# Mutations at a nanobody interface with dynein light chain

Target, dynein light chain from Schistosomatidae: MSFGKAVVKNADMEPVMQEDAVQIAAVAREKYEVDKDIATYIKQHFDRKYGRTWHCIVGKQYGSDVSHEERSFIYFFLGDRAILLYKSG

Starting binder, a nanobody (VHH): EVQLVESGGGLVQPGGSLRLSCAASGFKFDYYFMSWVRQAPGKGLEWVATINSLPDFIDYVDSVKGRFTISRDNAKKSLYLQMNSLRAEDTAVYYCARLSLLEGGKIYRGQGTLVTVSS

Predicted starting complex, target first:
Amino acid sequence: MSFGKAVVKNADMEPVMQEDAVQIAAVAREKYEVDKDIATYIKQHFDRKYGRTWHCIVGKQYGSDVSHEERSFIYFFLGDRAILLYKSG
Amino acid sequence: EVQLVESGGGLVQPGGSLRLSCAASGFKFDYYFMSWVRQAPGKGLEWVATINSLPDFIDYVDSVKGRFTISRDNAKKSLYLQMNSLRAEDTAVYYCARLSLLEGGKIYRGQGTLVTVSS
Repeated sequence: MSFGKAVVKNADMEPVMQEDAVQIAAVAREKYEVDKDIATYIKQHFDRKYGRTWHCIVGKQYGSDVSHEERSFIYFFLGDRAILLYKSG
Repeated sequence: EVQLVESGGGLVQPGGSLRLSCAASGFKFDYYFMSWVRQAPGKGLEWVATINSLPDFIDYVDSVKGRFTISRDNAKKSLYLQMNSLRAEDTAVYYCARLSLLEGGKIYRGQGTLVTVSS
């Protein structure tokens, strides 16, 4: 399983959850080509494991500003994709 | 300290079955993807199977699909590999492994358990 370089840019999240986010994102990128499908896979994993409600955005270039629950935010690059994952609601 | 202890290996005839176990300690087991890897005599490490933390993702190397089943019990911090329809080519030392992508692909593994498939 080889998916390009993972670089965490900003996180308010326990390190073990950050590792989970990066690894599930790597799986999602292997399984899906469309960014929306990648985002759905990641968000559904986090909803199941850590409870609702998570939101995930995947793309090459975008701005964002979100409000999130404590210890429930990560923004990272996996290869050429920026991935935002956070819990709100 | 990360510790992974494999067990359940042994000598088995072709077509037989074995169940491998791995006891994990020293880390939050239920947060990590876990894998089995193996090393046949005189060869490098080969990835066998991976299971994620939930679990809702499982994958196998093609040569074992339909014969091996990876599973985990997060409450017992244990990883398993049920091996059916064993072949001579499955002979190897089997390792329980944890991969960390944030640590540059570092692999944590135990000492391994030997599986010998022979008449």

All structures and binding effects described here come from computation, not experiment. Residues are numbered sequentially along each chain, without an antibody numbering scheme.

The starting site is largely helical. One target stretch presents nonpolar V16, V22, I24 and V27 alongside E19 and Q23, and another presents R48, K49 and Y50. The binder's CDR1 loop spans both, CDR2 reaches V27, R48 and K49, and CDR3 lies around E19 and Q23. Each mutant is built from and compared with the incumbent, the best design up to that point.

## CDR1 at target V16

Y to L at position 31 in the binder, when compared with the incumbent, produces roughly equivalent predicted binding. Y31 rests against target V16, M17 and Y50, whereas the smaller leucine reaches only V16. Binder K28 also leaves target V16, and binder Y32 leaves target E19. The lost packing appears to be dispensable here, and the starting design remains the incumbent.

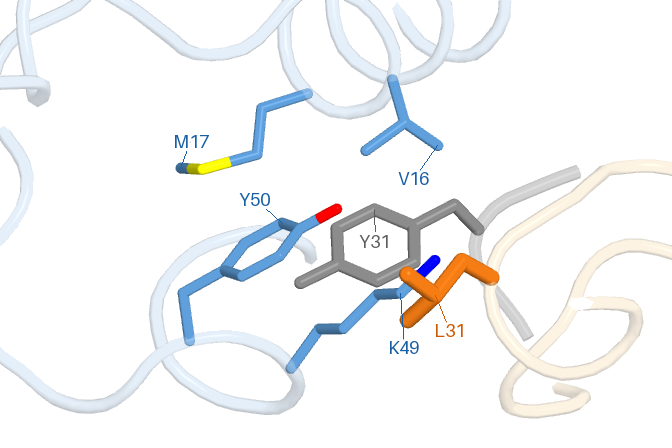
Y to L at binder position 31, with the old side chain in gray, the new one in orange and target V16, M17, K49 and Y50 in blue. These views use one predicted model apiece and draw its polar contacts as dashes; the description keeps to bonds found in a majority of the models.

## CDR3 and CDR2 among the charged target residues

The predicted consequence of L to I at position 99 with I to D at position 107 is greatly strengthened binding. Position 99 keeps its backbone hydrogen bond to target Q23, and D107 grazes target K5, where I107 had no consistent partner. New backbone hydrogen bonds link binder S100 to target K5, binder L101 to target A6 and binder Y31 to target K49, although binder K28, Y31 and D56 give up some packing.

An acid near the lysine, or a β-branched residue shaping CDR3, may help the loop settle against the target's N-terminal segment, but the two effects cannot be separated. Both mutations are carried forward.

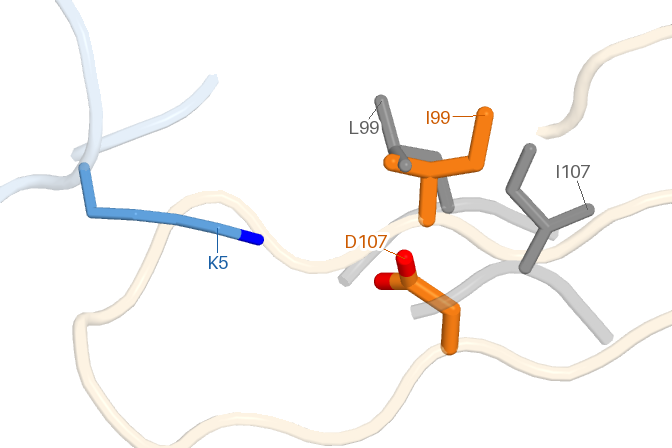
L to I at binder position 99 and I to D at position 107, with target K5.

Against the target, the form with D to W at position 56 and S to D at position 100 is predicted to perform far worse than the incumbent. W56 trades a salt bridge with target R48 for packing against I24, Y41 and H45. D100 replaces serine's hydrogen bond to target E19 with a negative charge close to that glutamate. Repulsion and the lost salt bridge are both plausible costs, and gains elsewhere, including a salt bridge from binder D107 to target K5, do not compensate.

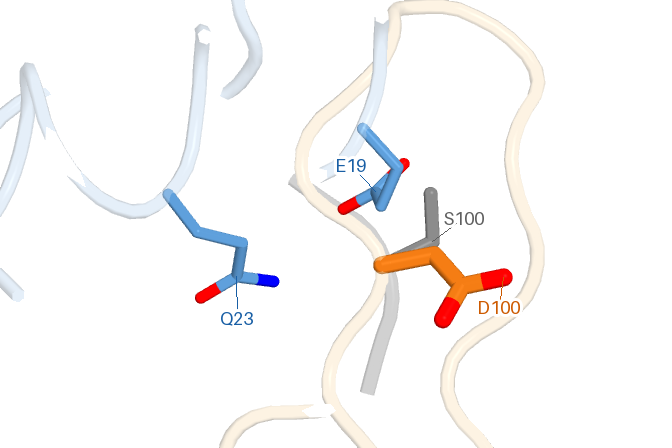
S to D at binder position 100, with target E19 and Q23.

L to F at position 102 produces looser predicted binding than the incumbent shows. The ring retains leucine's contacts with target E19 and V22 and adds V8. Across the interface, however, binder D30 and Y31 lose their backbone hydrogen bonds to target K49, and Y31 parts from target Y50. Accommodating extra bulk in CDR3 may disturb the seating of CDR1.

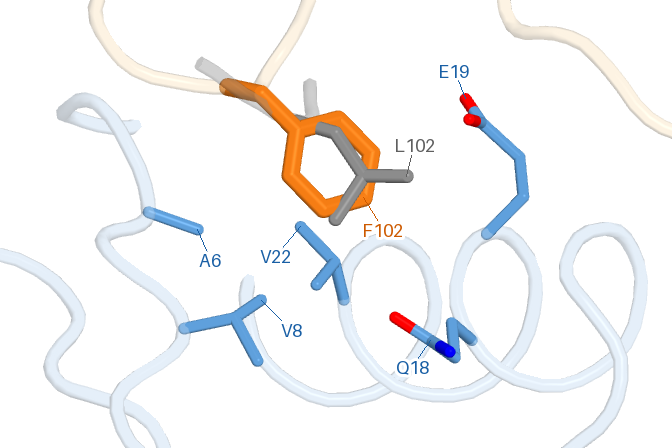
L to F at binder position 102, with target A6, V8, Q18, E19 and V22.

## CDR1 and CDR2 along the helices

The computed consequence of Y to R at position 31 is essentially preserved binding. Arginine still lies against target V16 but lacks tyrosine's packing with target Y50 and its backbone hydrogen bond to K49. As with leucine, an aromatic ring seems unnecessary at this position. The incumbent keeps Y31.

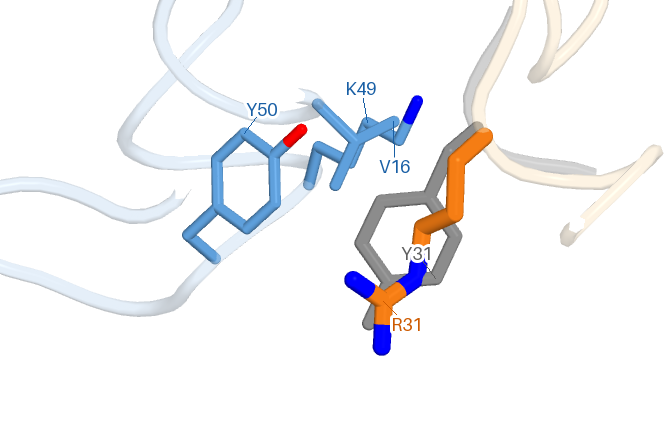
Y to R at binder position 31, with target V16, K49 and Y50.

The form with N to D at position 52 is expected to perform better against the target than the incumbent. Both side chains only brush target I24 and H45, and the contact gained lies in another loop, between binder L102 and target Q18. The negative charge might suit the helix bearing target R48 and K49, but the contacts do not clearly explain the improvement. D52 is carried forward.

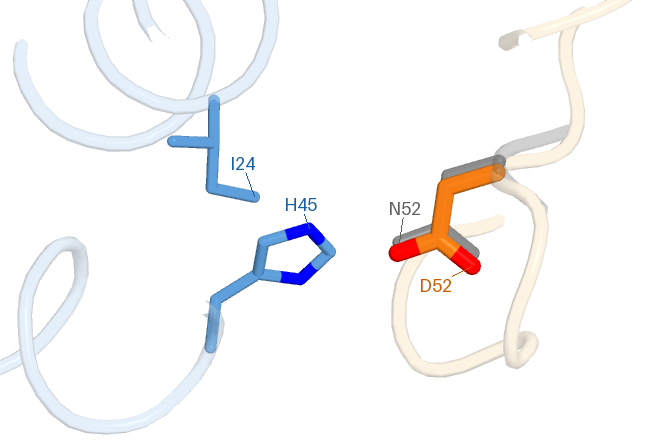
N to D at binder position 52, with target I24 and H45.

## CDR1 and CDR3 around target E19 and Q23

F to M at position 33 with D to W at position 107, compared with the incumbent, produces much looser modelled binding. F33 covers target Q23, I24 and V27. Methionine stays on Q23, adds a backbone hydrogen bond to it and reaches target F3, but abandons I24 and V27. W107 loses aspartate's marginal contact with target K5, and binder Y31, S53 and L54 all lose interactions with target K49. Removing either the ring or the charge could account for the decline.

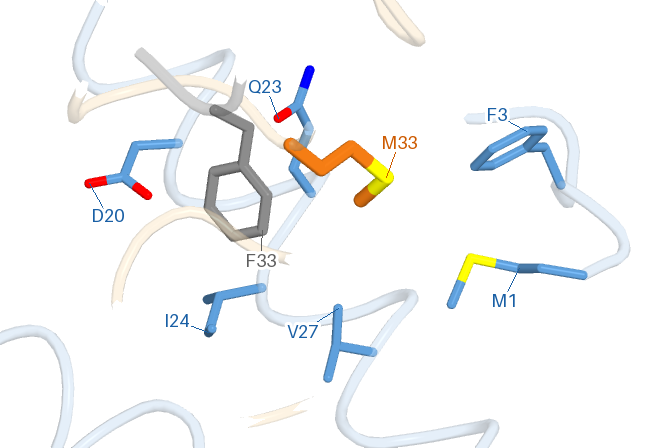
F to M at binder position 33, with target M1, F3, D20, Q23, I24 and V27.

The expected consequence of F to V at position 33 with L to P at position 102 is severely weakened binding. The short valine engages target Q23 but misses I24 and V27, while proline keeps target V22 and gives up Q18 and E19. The binder shifts on the target, and its Y31 and L54 lose contacts with target K49. Both mutations shrink nonpolar side chains and proline also constrains the backbone, so either may contribute.

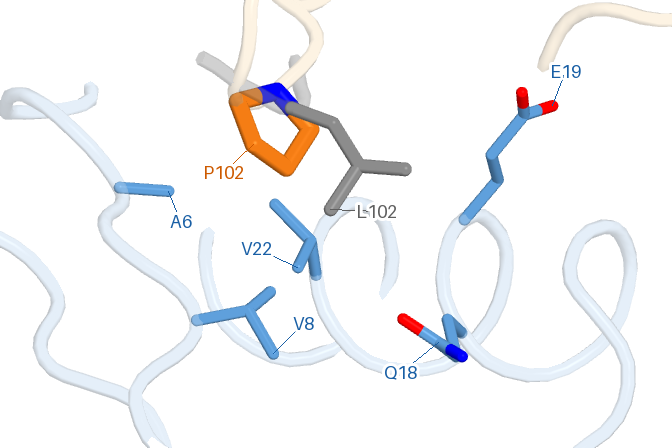
L to P at binder position 102, with target A6, V8, Q18, E19 and V22.

Against the target, the mutant with F to Y at position 33 is predicted to perform worse than the incumbent. Tyrosine contacts target D20, Q23 and I24 and hydrogen bonds to the I24 backbone, yet no longer covers V27. Binder Y31 also loses its backbone hydrogen bond to target K49. Satisfying the added hydroxyl may draw the ring out of a more favorable nonpolar fit.

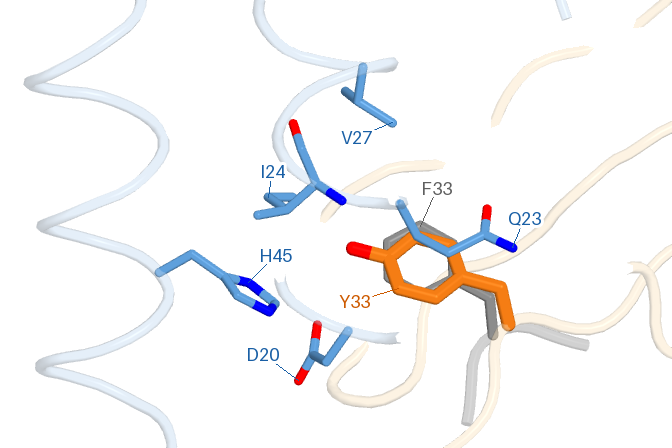
F to Y at binder position 33, with target D20, Q23, I24, V27 and H45.

S to P at position 100, set beside the incumbent, produces looser computed binding. The backbone hydrogen bond to target K5 survives, but proline has no donor to replace serine's bond to target E19. Binder L102 gains a backbone hydrogen bond to that glutamate, apparently an insufficient substitute.

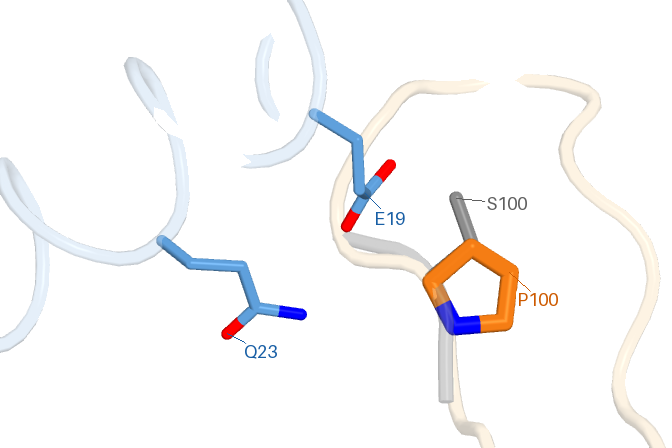
S to P at binder position 100, with target E19 and Q23.

The modelled consequence of I to N at position 99 with L to F at position 102 is greatly weakened binding. The contacts do not explain it, since N99 keeps the backbone hydrogen bond to target Q23, and F102 adds target V8 to Q18, E19 and V22. F102 alone is unfavorable in the earlier background, and a polar residue at 99 may also deprive the loop of internal nonpolar support.

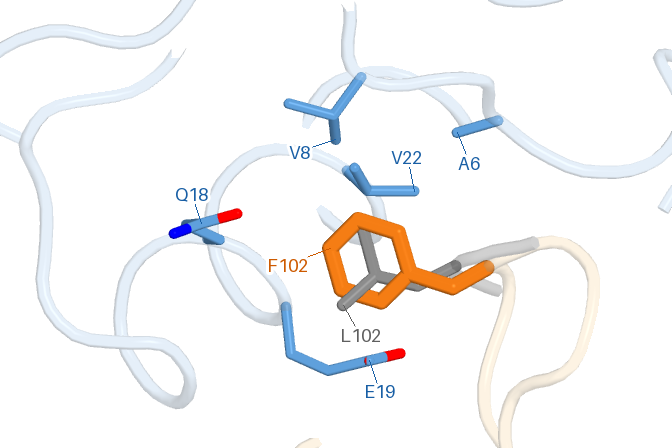
L to F at binder position 102, with target A6, V8, Q18, E19 and V22.

## The flanks near target K49 and A6

The form with L to V at position 54 and E to R at position 103 is computed to perform far worse than the incumbent. L54 lies along target H45, R48 and K49, whereas the shorter valine scarcely reaches H45. E103 pairs its backbone with that of target A6 and contacts V7, and arginine exchanges this for a glancing approach to target K5. Both flanks lose contact together, so neither mutation can be singled out.

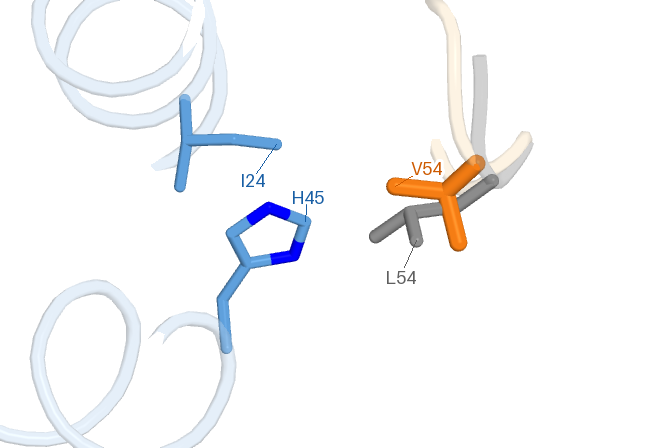
L to V at binder position 54, with target I24 and H45 and the old binder superimposed on the new pose.

Y to D at position 31, when compared with the incumbent, produces looser predicted binding. Aspartate keeps the contact with target V16 and the backbone hydrogen bond to K49 but loses Y50. Binder Y32 and F33 also slip off target E19 and V27, respectively. Because leucine and arginine lose Y50 without evident cost, the likelier cause is a short, negatively charged side chain against nonpolar V16, on a helix that already carries acids.

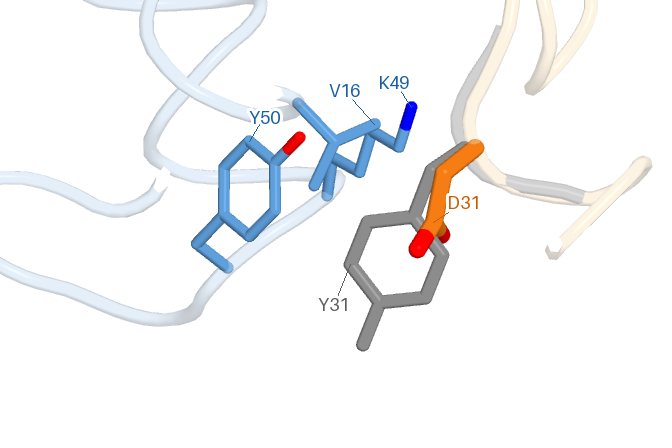
Y to D at binder position 31, with target V16, K49 and Y50.

The predicted consequence of Y to M at position 31 with L to Y at position 54 is broadly preserved binding. Methionine maintains packing with target V16 and Y50, without the backbone hydrogen bond to K49. Y54 leans on target K49 but not H45 or R48, and binder D52 comes close to the like charge of target D20. The pair is tolerated despite these changes, though one mutation could be offsetting the other. Neither is carried forward.

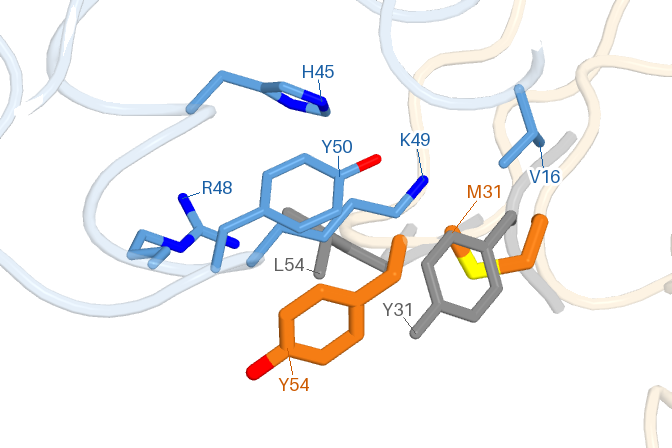
Y to M at binder position 31 and L to Y at position 54, with target V16, H45, R48, K49 and Y50.

## The helix face from target E19 to V27

Against the target, the form with F to N at position 33 is expected to perform worse than the incumbent. Asparagine touches and hydrogen bonds to target Q23 but leaves I24 and V27, and binder Y31 again loses its backbone bond to target K49. As with tyrosine, a new polar interaction appears to be a poor exchange for nonpolar coverage.

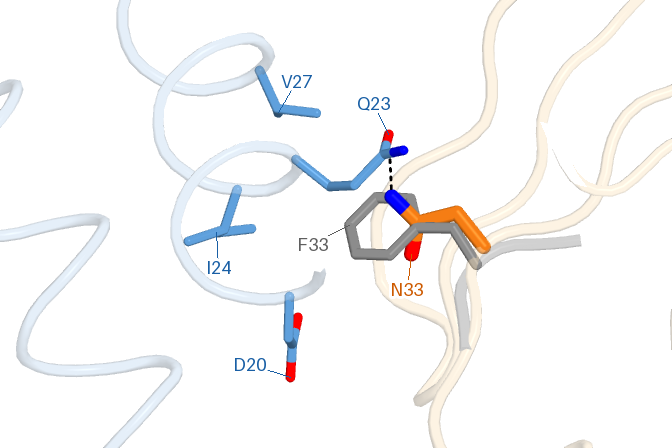
F to N at binder position 33, with target D20, Q23, I24 and V27.

S to N at position 100 produces looser modelled binding relative to the incumbent. Asparagine keeps the backbone hydrogen bond to target K5 but rests against E19 without hydrogen bonding to it. Binder L101 loses its own backbone bond to that glutamate, and binder Y31 and F33 part from target Y50 and V27. Polarity alone seems insufficient here, which suggests that serine's size and geometry matter.

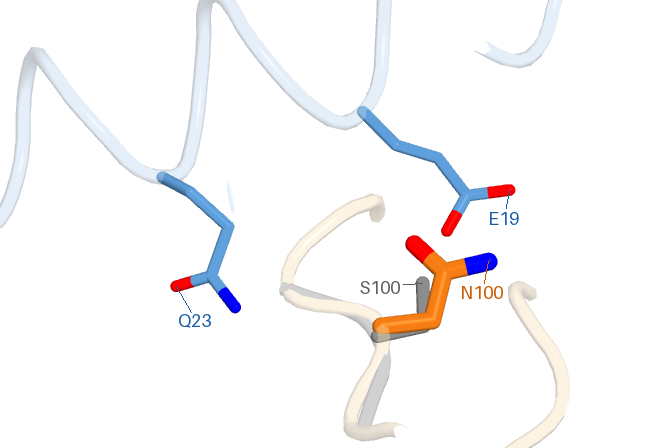
S to N at binder position 100, with target E19 and Q23.

## The whole interface

The best design carries L to I at position 99, I to D at position 107 and N to D at position 52. It is predicted to bind far better than the starting design, and its interface is modelled with confidence.

Final sequence: EVQLVESGGGLVQPGGSLRLSCAASGFKFDYYFMSWVRQAPGKGLEWVATIDSLPDFIDYVDSVKGRFTISRDNAKKSLYLQMNSLRAEDTAVYYCARISLLEGGKDYRGQGTLVTVSS

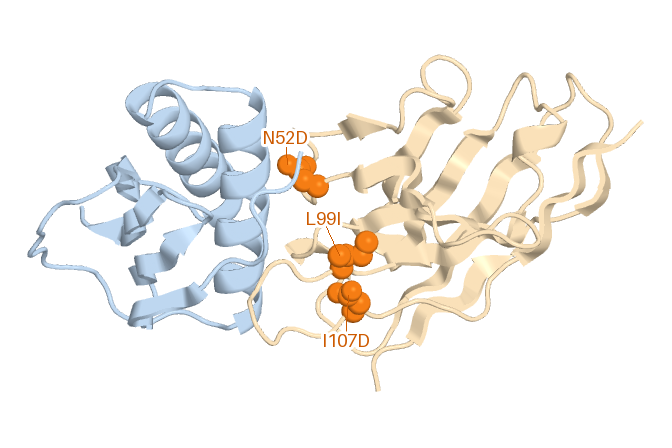
The final complex, with the target in pale blue, the binder in pale orange and side chains that differ from the start as orange spheres.

The predictions favor a binder that covers the central helix and holds both flanks. At the center, they favor phenylalanine at binder position 33 over target Q23, I24 and V27, a small hydrogen bond donor at 100 for target E19, and leucine at 102 against target Q18, E19 and V22. On one flank, the backbone of binder residues 100, 101 and 103 bonds to target K5 and A6, with I99 and D107 favored as a pair. On the other, binder S53, L54 and D56 supply hydrogen bonding, packing and a salt bridge along target H45, R48 and K49, and aspartate is preferred to asparagine at 52.

Binder position 31 is more permissive, accepting leucine or arginine but not aspartate. The predictions disfavor polar replacements for F33, proline or asparagine at 100, and phenylalanine at 102. On the less certain evidence of paired mutations, they also argue against smaller nonpolar residues at 33, an acid beside target E19, and removing the binder's acids at 56, 103 and 107.